Scientist: The target is an archaeal ferrous iron transport protein A, with this sequence: MARIYGSQGALKMTVMSLDVVPEGSEARIVRIGGGRHVIMRLLAMGVTPGSLVRIISNKMHGPVVIEVRSVTIGIGRGIARKILVEVIR

The starting design is a nanobody: QVQLQESGGGLVQSGGSLRLSCAASRNISSFNLMGWYRQAPGNQRELVASIYDNGVTNYVDSVKGRFTISRDIAENTVYLQMNSLNPEDTAVYYCKGVAFDDDDVYEYWGKGTQVTVSS

How does it sit?

Colleague: Numbering runs sequentially along each chain, and every structure and binding outcome here comes from a model rather than a measurement. The binder's CDR3 pairs backbone to backbone with target R3, Y5 and S7. Binder Y37, S50, Y52 and K96 converge on target E86, while the rest of CDR2 lies around target R28, P49 and G50.

Scientist: What does V105Q do in CDR3?

Colleague: Computed binding goes down. Valine lies against target I4, its backbone bonded to R3 and Y5, while the mutant has no reliable placement. A compact, branched side chain probably suits this strand-like stretch better than a long polar one.

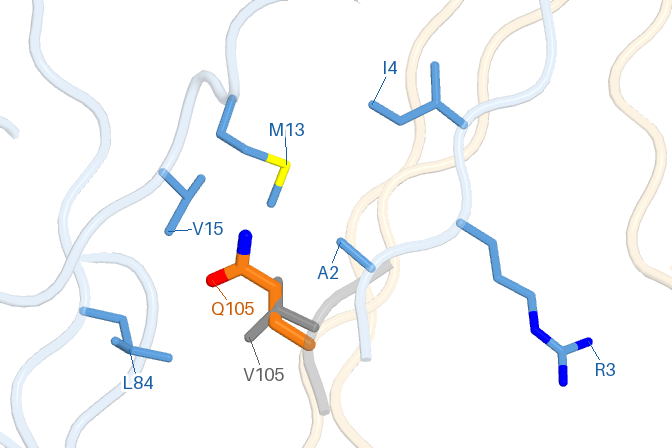
V105Q near target R3, I4 and V15, with the old side chain gray, the new one orange and target residues blue. Throughout, dashed lines are the polar contacts of just the one model drawn; the text counts only contacts that most of the models share.

Scientist: And D103L, in the same loop?

Colleague: It is predicted to impair binding severely. D103 makes a backbone hydrogen bond with target R3, and with leucine the pose becomes uncertain. Leucine could make that bond too, so I suspect the lost charge or a changed loop shape.

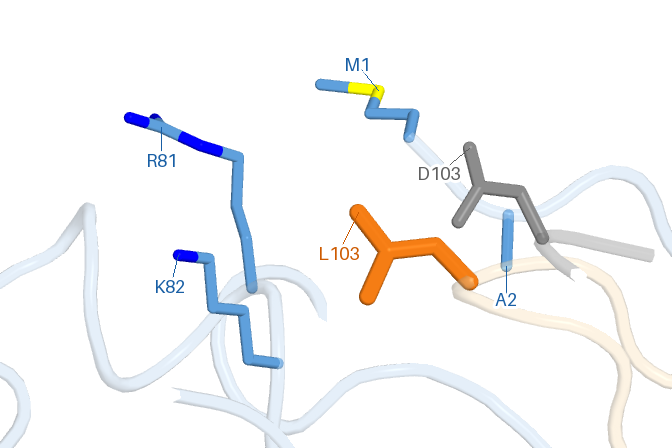
D103L, overlaid on the earlier pose, near target R81 and K82.

Scientist: What about F100I, also in CDR3?

Colleague: That mutant is more likely to bind, by the model, and becomes the working design. Phenylalanine touches target V30, R31 and L84. Isoleucine keeps R31 and L84, and binder V105 now reaches target V15. The smaller hydrophobic side chain may let the loop settle closer.

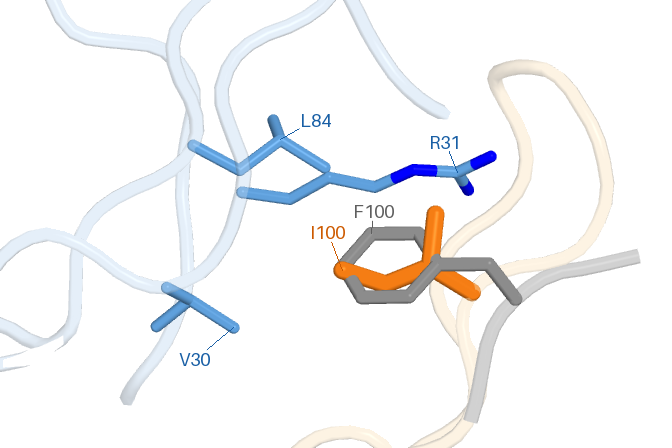
F100I with target V30, R31 and L84.

Scientist: How does V105M compare with that?

Colleague: Computed binding drops sharply. Valine now nestles among target I4, V15 and L84, but methionine yields no dependable pose. As with glutamine, the longer side chain seems a poor fit, even when hydrophobic.

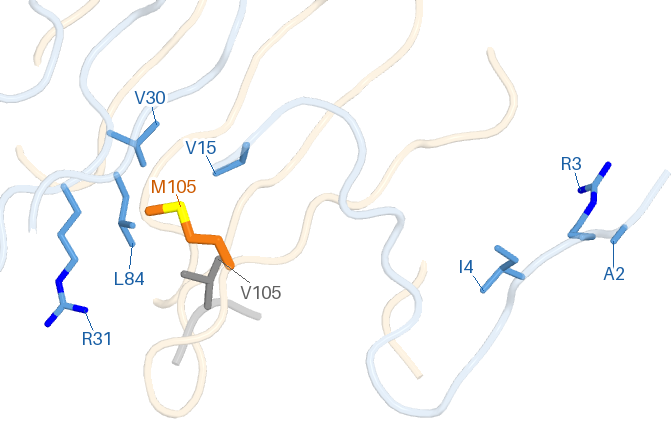
V105M with target I4, V15 and L84.

Scientist: Further along CDR3, E107H?

Colleague: The mutant is far less likely to bind, by the model. Glutamate rests against target M13 and T14, hydrogen bonding to T14 and to the backbone of T14 and V15. Histidine leaves the placement unresolved, perhaps because its ring cannot reproduce that arrangement.

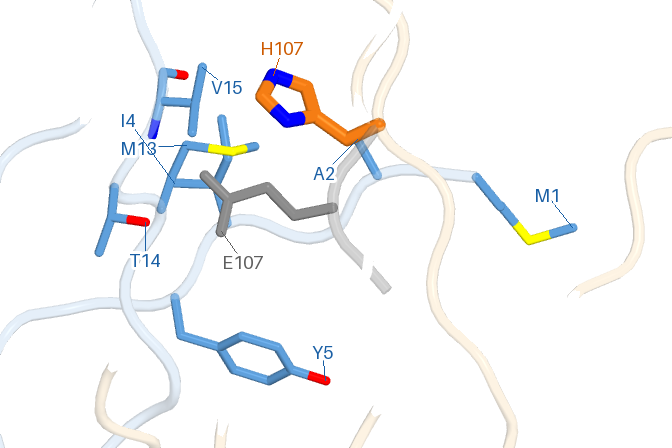
E107H with target M13, T14 and V15.

Scientist: What happens with S50Y in CDR2?

Colleague: It is predicted to impair binding greatly. Serine hydrogen bonds to target E86, and the model cannot settle on a pose with tyrosine. Both have a hydroxyl, but the ring probably overfills the space.

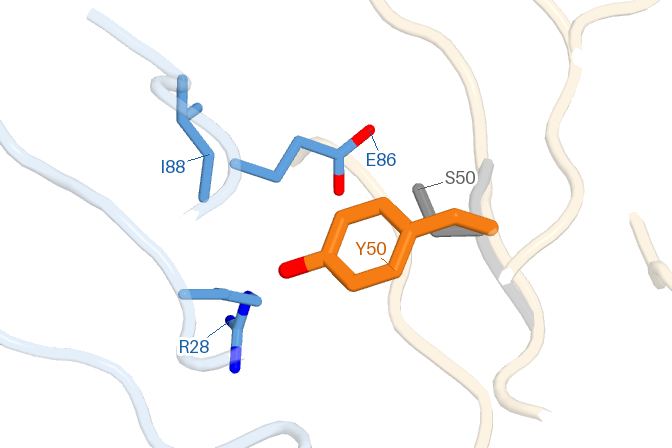
S50Y, overlaid on the earlier pose, near target R28, E86 and I88.

Scientist: And K96N, at the base of CDR3?

Colleague: Computed binding falls steeply. Lysine forms a salt bridge with target E86 and a hydrogen bond with T14. Asparagine is shorter and neutral, which plausibly explains why the mutant finds no convincing pose.

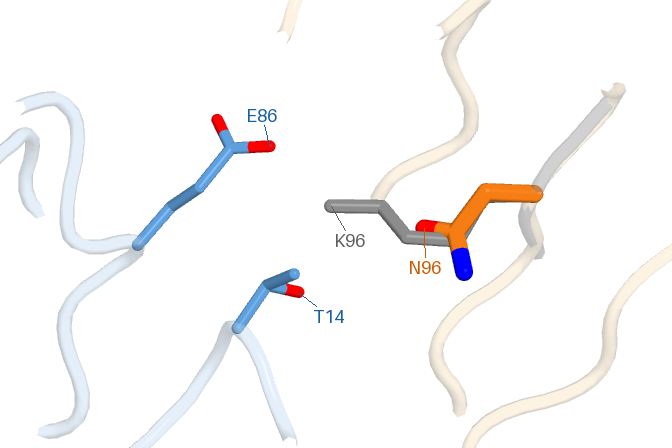
K96N, overlaid on the earlier pose, with target T14 and E86.

Scientist: Over in CDR1, N32E?

Colleague: Computed binding stays about the same, so the working design keeps asparagine. It only grazes target V30, whereas glutamate leans on it, and binder V56 gains contact with target G50. Extra contact need not bring a predicted benefit.

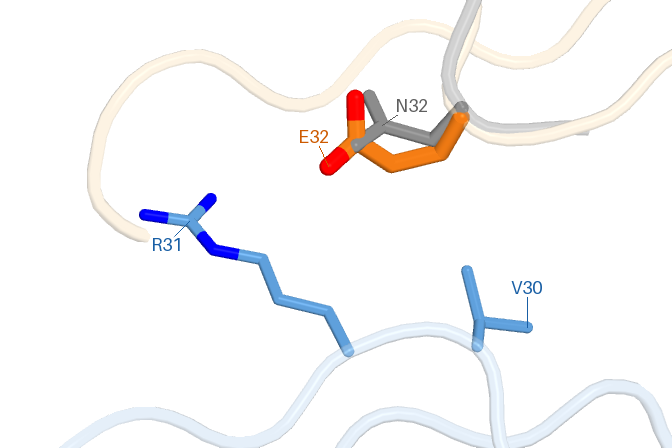
N32E with target V30 and R31.

Scientist: What does N54D do in CDR2?

Colleague: By the model, it makes the nanobody much less likely to bind. Asparagine hydrogen bonds to the backbone of target P49, and the mutant's pose is uncertain. Proline's backbone offers only a carbonyl acceptor, so aspartate probably fails for lack of a donor.

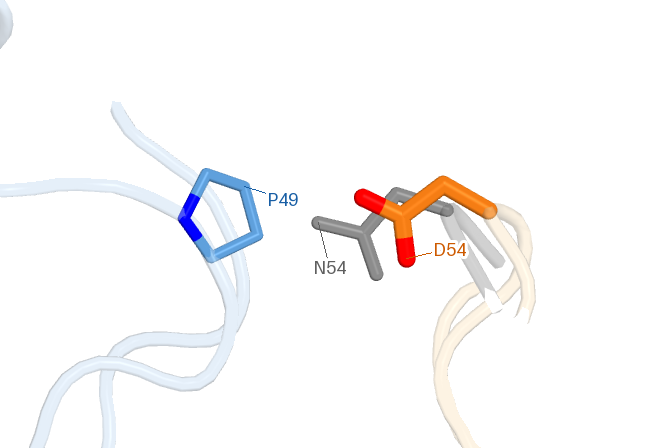
N54D, overlaid on the earlier pose, with target P49.

Scientist: Back in CDR3, D101E?

Colleague: It is predicted to improve binding and joins F100I in the working design. Neither residue touches the target consistently, so the contacts do not explain the gain.

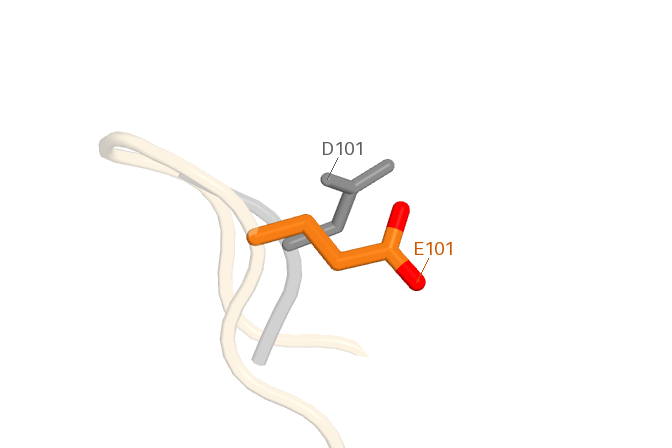
D101E, with no target residue close enough to draw.

Scientist: And its neighbor, D102W?

Colleague: Computed binding goes down a long way. D102 has no lasting target contact either, yet tryptophan leaves the complex without a reliable pose. The contacts give no reason, though a bulky aromatic might reshape the loop.

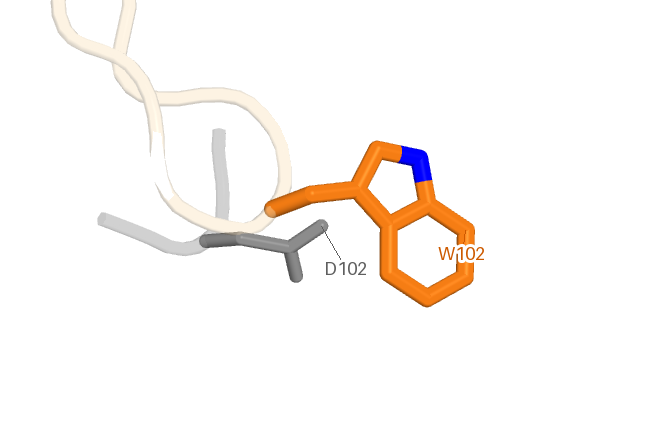
D102W, overlaid on the earlier pose, with no target residue close enough to draw.

Scientist: How does N58Y fare in CDR2?

Colleague: Computed binding goes up, and the working design takes it on. Asparagine hydrogen bonds to target R28 and the G50 backbone. Tyrosine gives up those bonds and lies against R28 and I88, while binder L47 loses contact with target E86. Covering arginine and isoleucine with a ring apparently outweighs the losses.

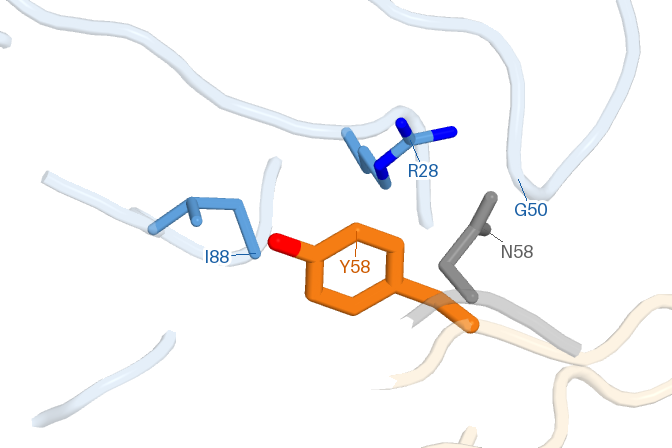
N58Y with target R28, G50 and I88.

Scientist: What about E107L?

Colleague: It is predicted to impair binding heavily. Glutamate's bonds to target T14 and V15 vanish, leaving leucine with a backbone bond to Y5. Binder V105 shifts from target M13 and V15 toward R3, I4 and Y5, and binder W109 leaves target T14. Backbone pairing does not seem to replace the polar anchor.

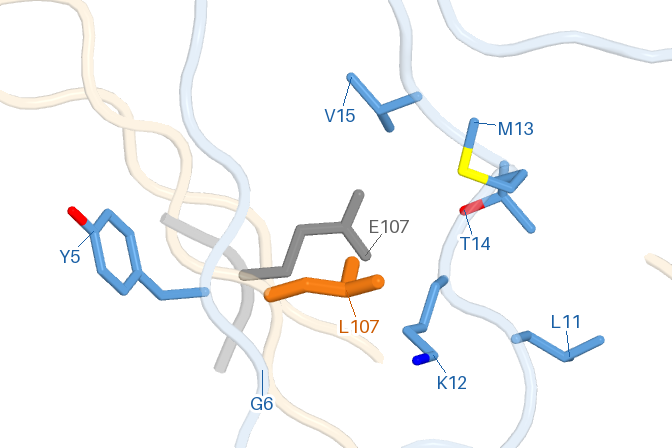
E107L with target Y5, M13, T14 and V15.

Scientist: And V56R in CDR2?

Colleague: That mutant is much less likely to bind, by the model. Valine just brushes target P49 and G50, and arginine gives no trustworthy pose. Its bulk, or repulsion from nearby target R28, could be responsible.

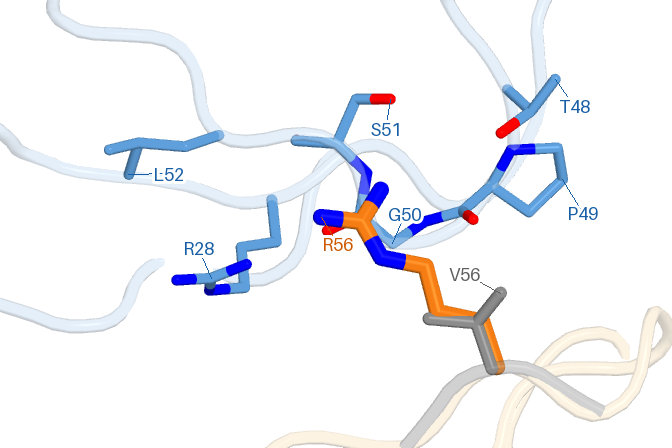
V56R, overlaid on the earlier pose, near target R28, P49 and G50.

Scientist: What does L33T do in CDR1?

Colleague: Computed binding plunges. Leucine sits against target V30 and E86, and with threonine the placement becomes doubtful. A shorter, more polar side chain likely leaves that surface poorly covered.

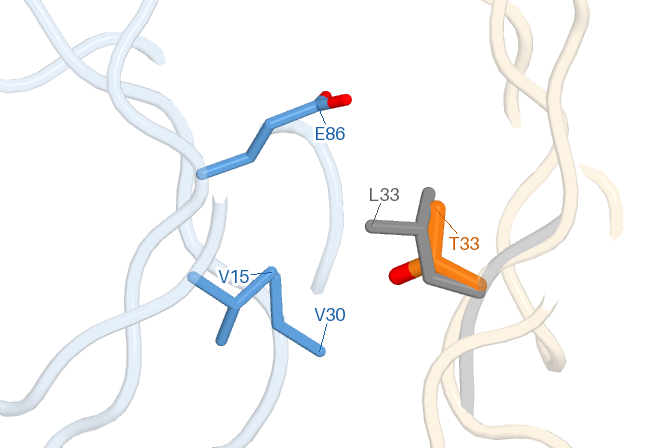
L33T, overlaid on the earlier pose, with target V15, V30 and E86.

Scientist: How about E107D?

Colleague: It is predicted to impair binding severely, and no firm pose emerges. Aspartate keeps the charge but is a carbon shorter, so it may not reach the groups on target T14 and V15 that glutamate bonds to.

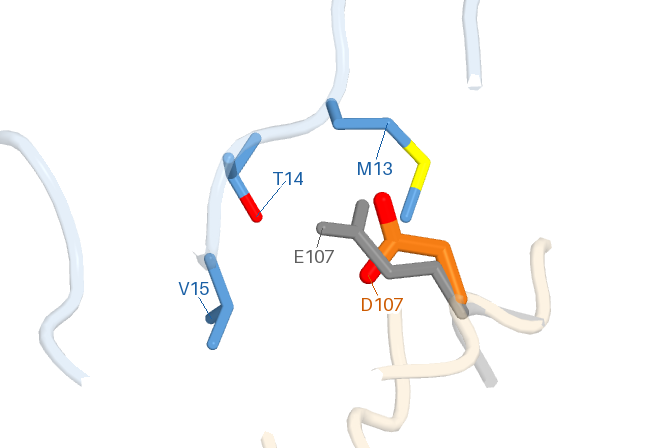
E107D with target M13, T14 and V15.

Scientist: And I100F, restoring the original residue?

Colleague: Computed binding goes down. Isoleucine touches target R31 and L84, phenylalanine keeps only R31, and binder V105 loses target M13 and V15. That supports the idea that isoleucine helps the rest of the loop seat itself.

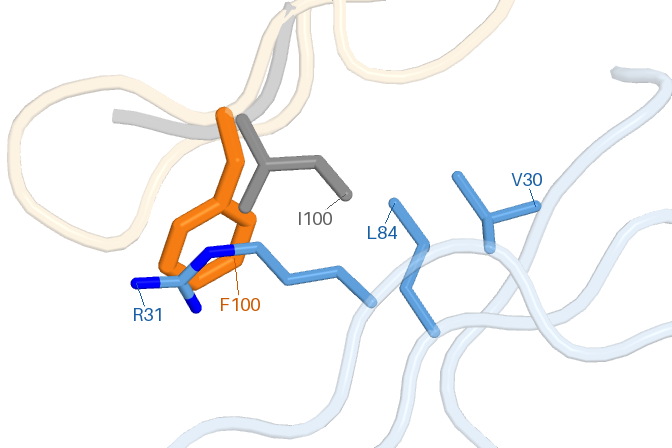
I100F with target V30, R31 and L84.

Scientist: What happens with S50N?

Colleague: The model makes it far less likely to bind. Asparagine keeps the hydrogen bond to target E86, and binder E107 gains a backbone bond to target Y5. But binder L33 and Y52 lose E86, and Y52 also loses target V30. Like tyrosine, asparagine may be too large, preserving its own bond at its neighbors' expense.

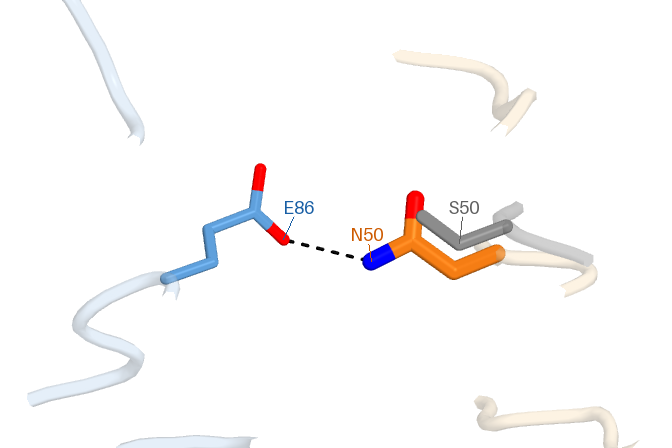
S50N with target E86.

Scientist: And E107M?

Colleague: Computed binding falls markedly. Methionine touches target M13 and V15 and pairs its backbone with Y5 and S7, but lacks glutamate's bonds to T14 and V15. Binder V105 again shifts toward target I4, and binder W109 loses target T14. Together, the replacements suggest that this position needs both glutamate's reach and its carboxylate.

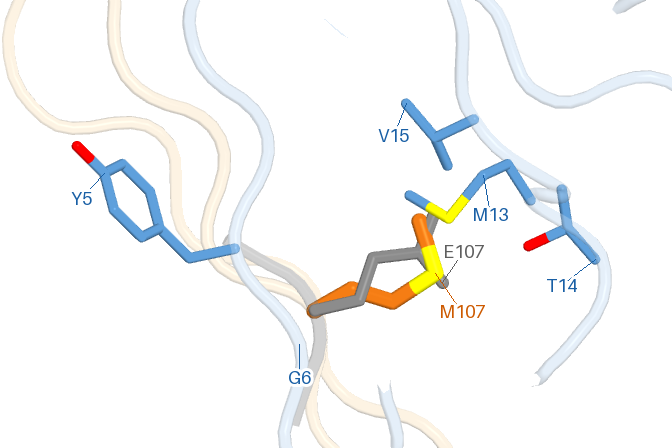
E107M with target Y5, M13, T14 and V15.

Scientist: Which design comes out best overall?

Colleague: The one carrying N58Y+F100I+D101E: QVQLQESGGGLVQSGGSLRLSCAASRNISSFNLMGWYRQAPGNQRELVASIYDNGVTYYVDSVKGRFTISRDIAENTVYLQMNSLNPEDTAVYYCKGVAIEDDDVYEYWGKGTQVTVSS

By the model, it is far more likely to bind than the start, and its interface is confidently predicted. The original backbone pairing with target R3, Y5 and S7 is gone. Binder V105 now lies against target M13, V15 and L84, and binder D103 forms salt bridges with target R31 and K82.

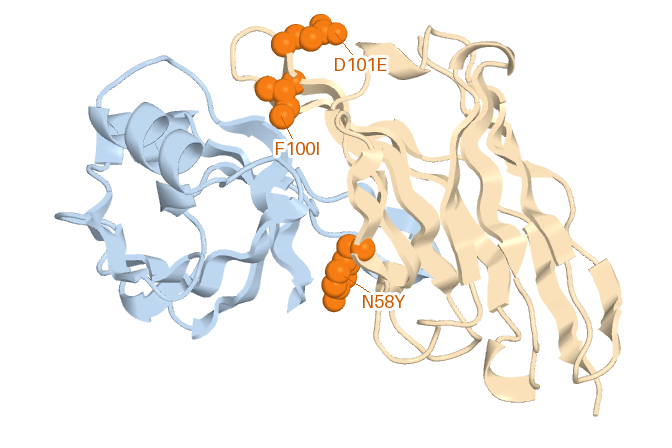
The final complex, with the target pale blue, the binder pale orange and the side chains that differ from the start as orange spheres.

Scientist: So what does this target want from a binder?

Colleague: The predictions favor precisely fitted polar anchors. Target E86 wants the binder's positive K96 and small S50, alongside Y52. Target T14 and V15 want a full-length glutamate at binder 107, and the P49 backbone wants a donor such as binder N54.

Around those, they favor hydrophobic side chains of the right shape: binder L33 against target V30, I100 against R31 and L84, V105 against M13 and V15, and an aromatic Y58 over R28 and I88. Binder D103 suits the target's basic patch, and glutamate is preferred at binder 101 for reasons the contacts do not reveal.

They disfavor enlarging binder 50 or 105, shrinking 33, putting arginine at 56, and removing the charge at 96, 103 or 107. Even away from the target, as with tryptophan at binder 102, a change can carry a large predicted cost.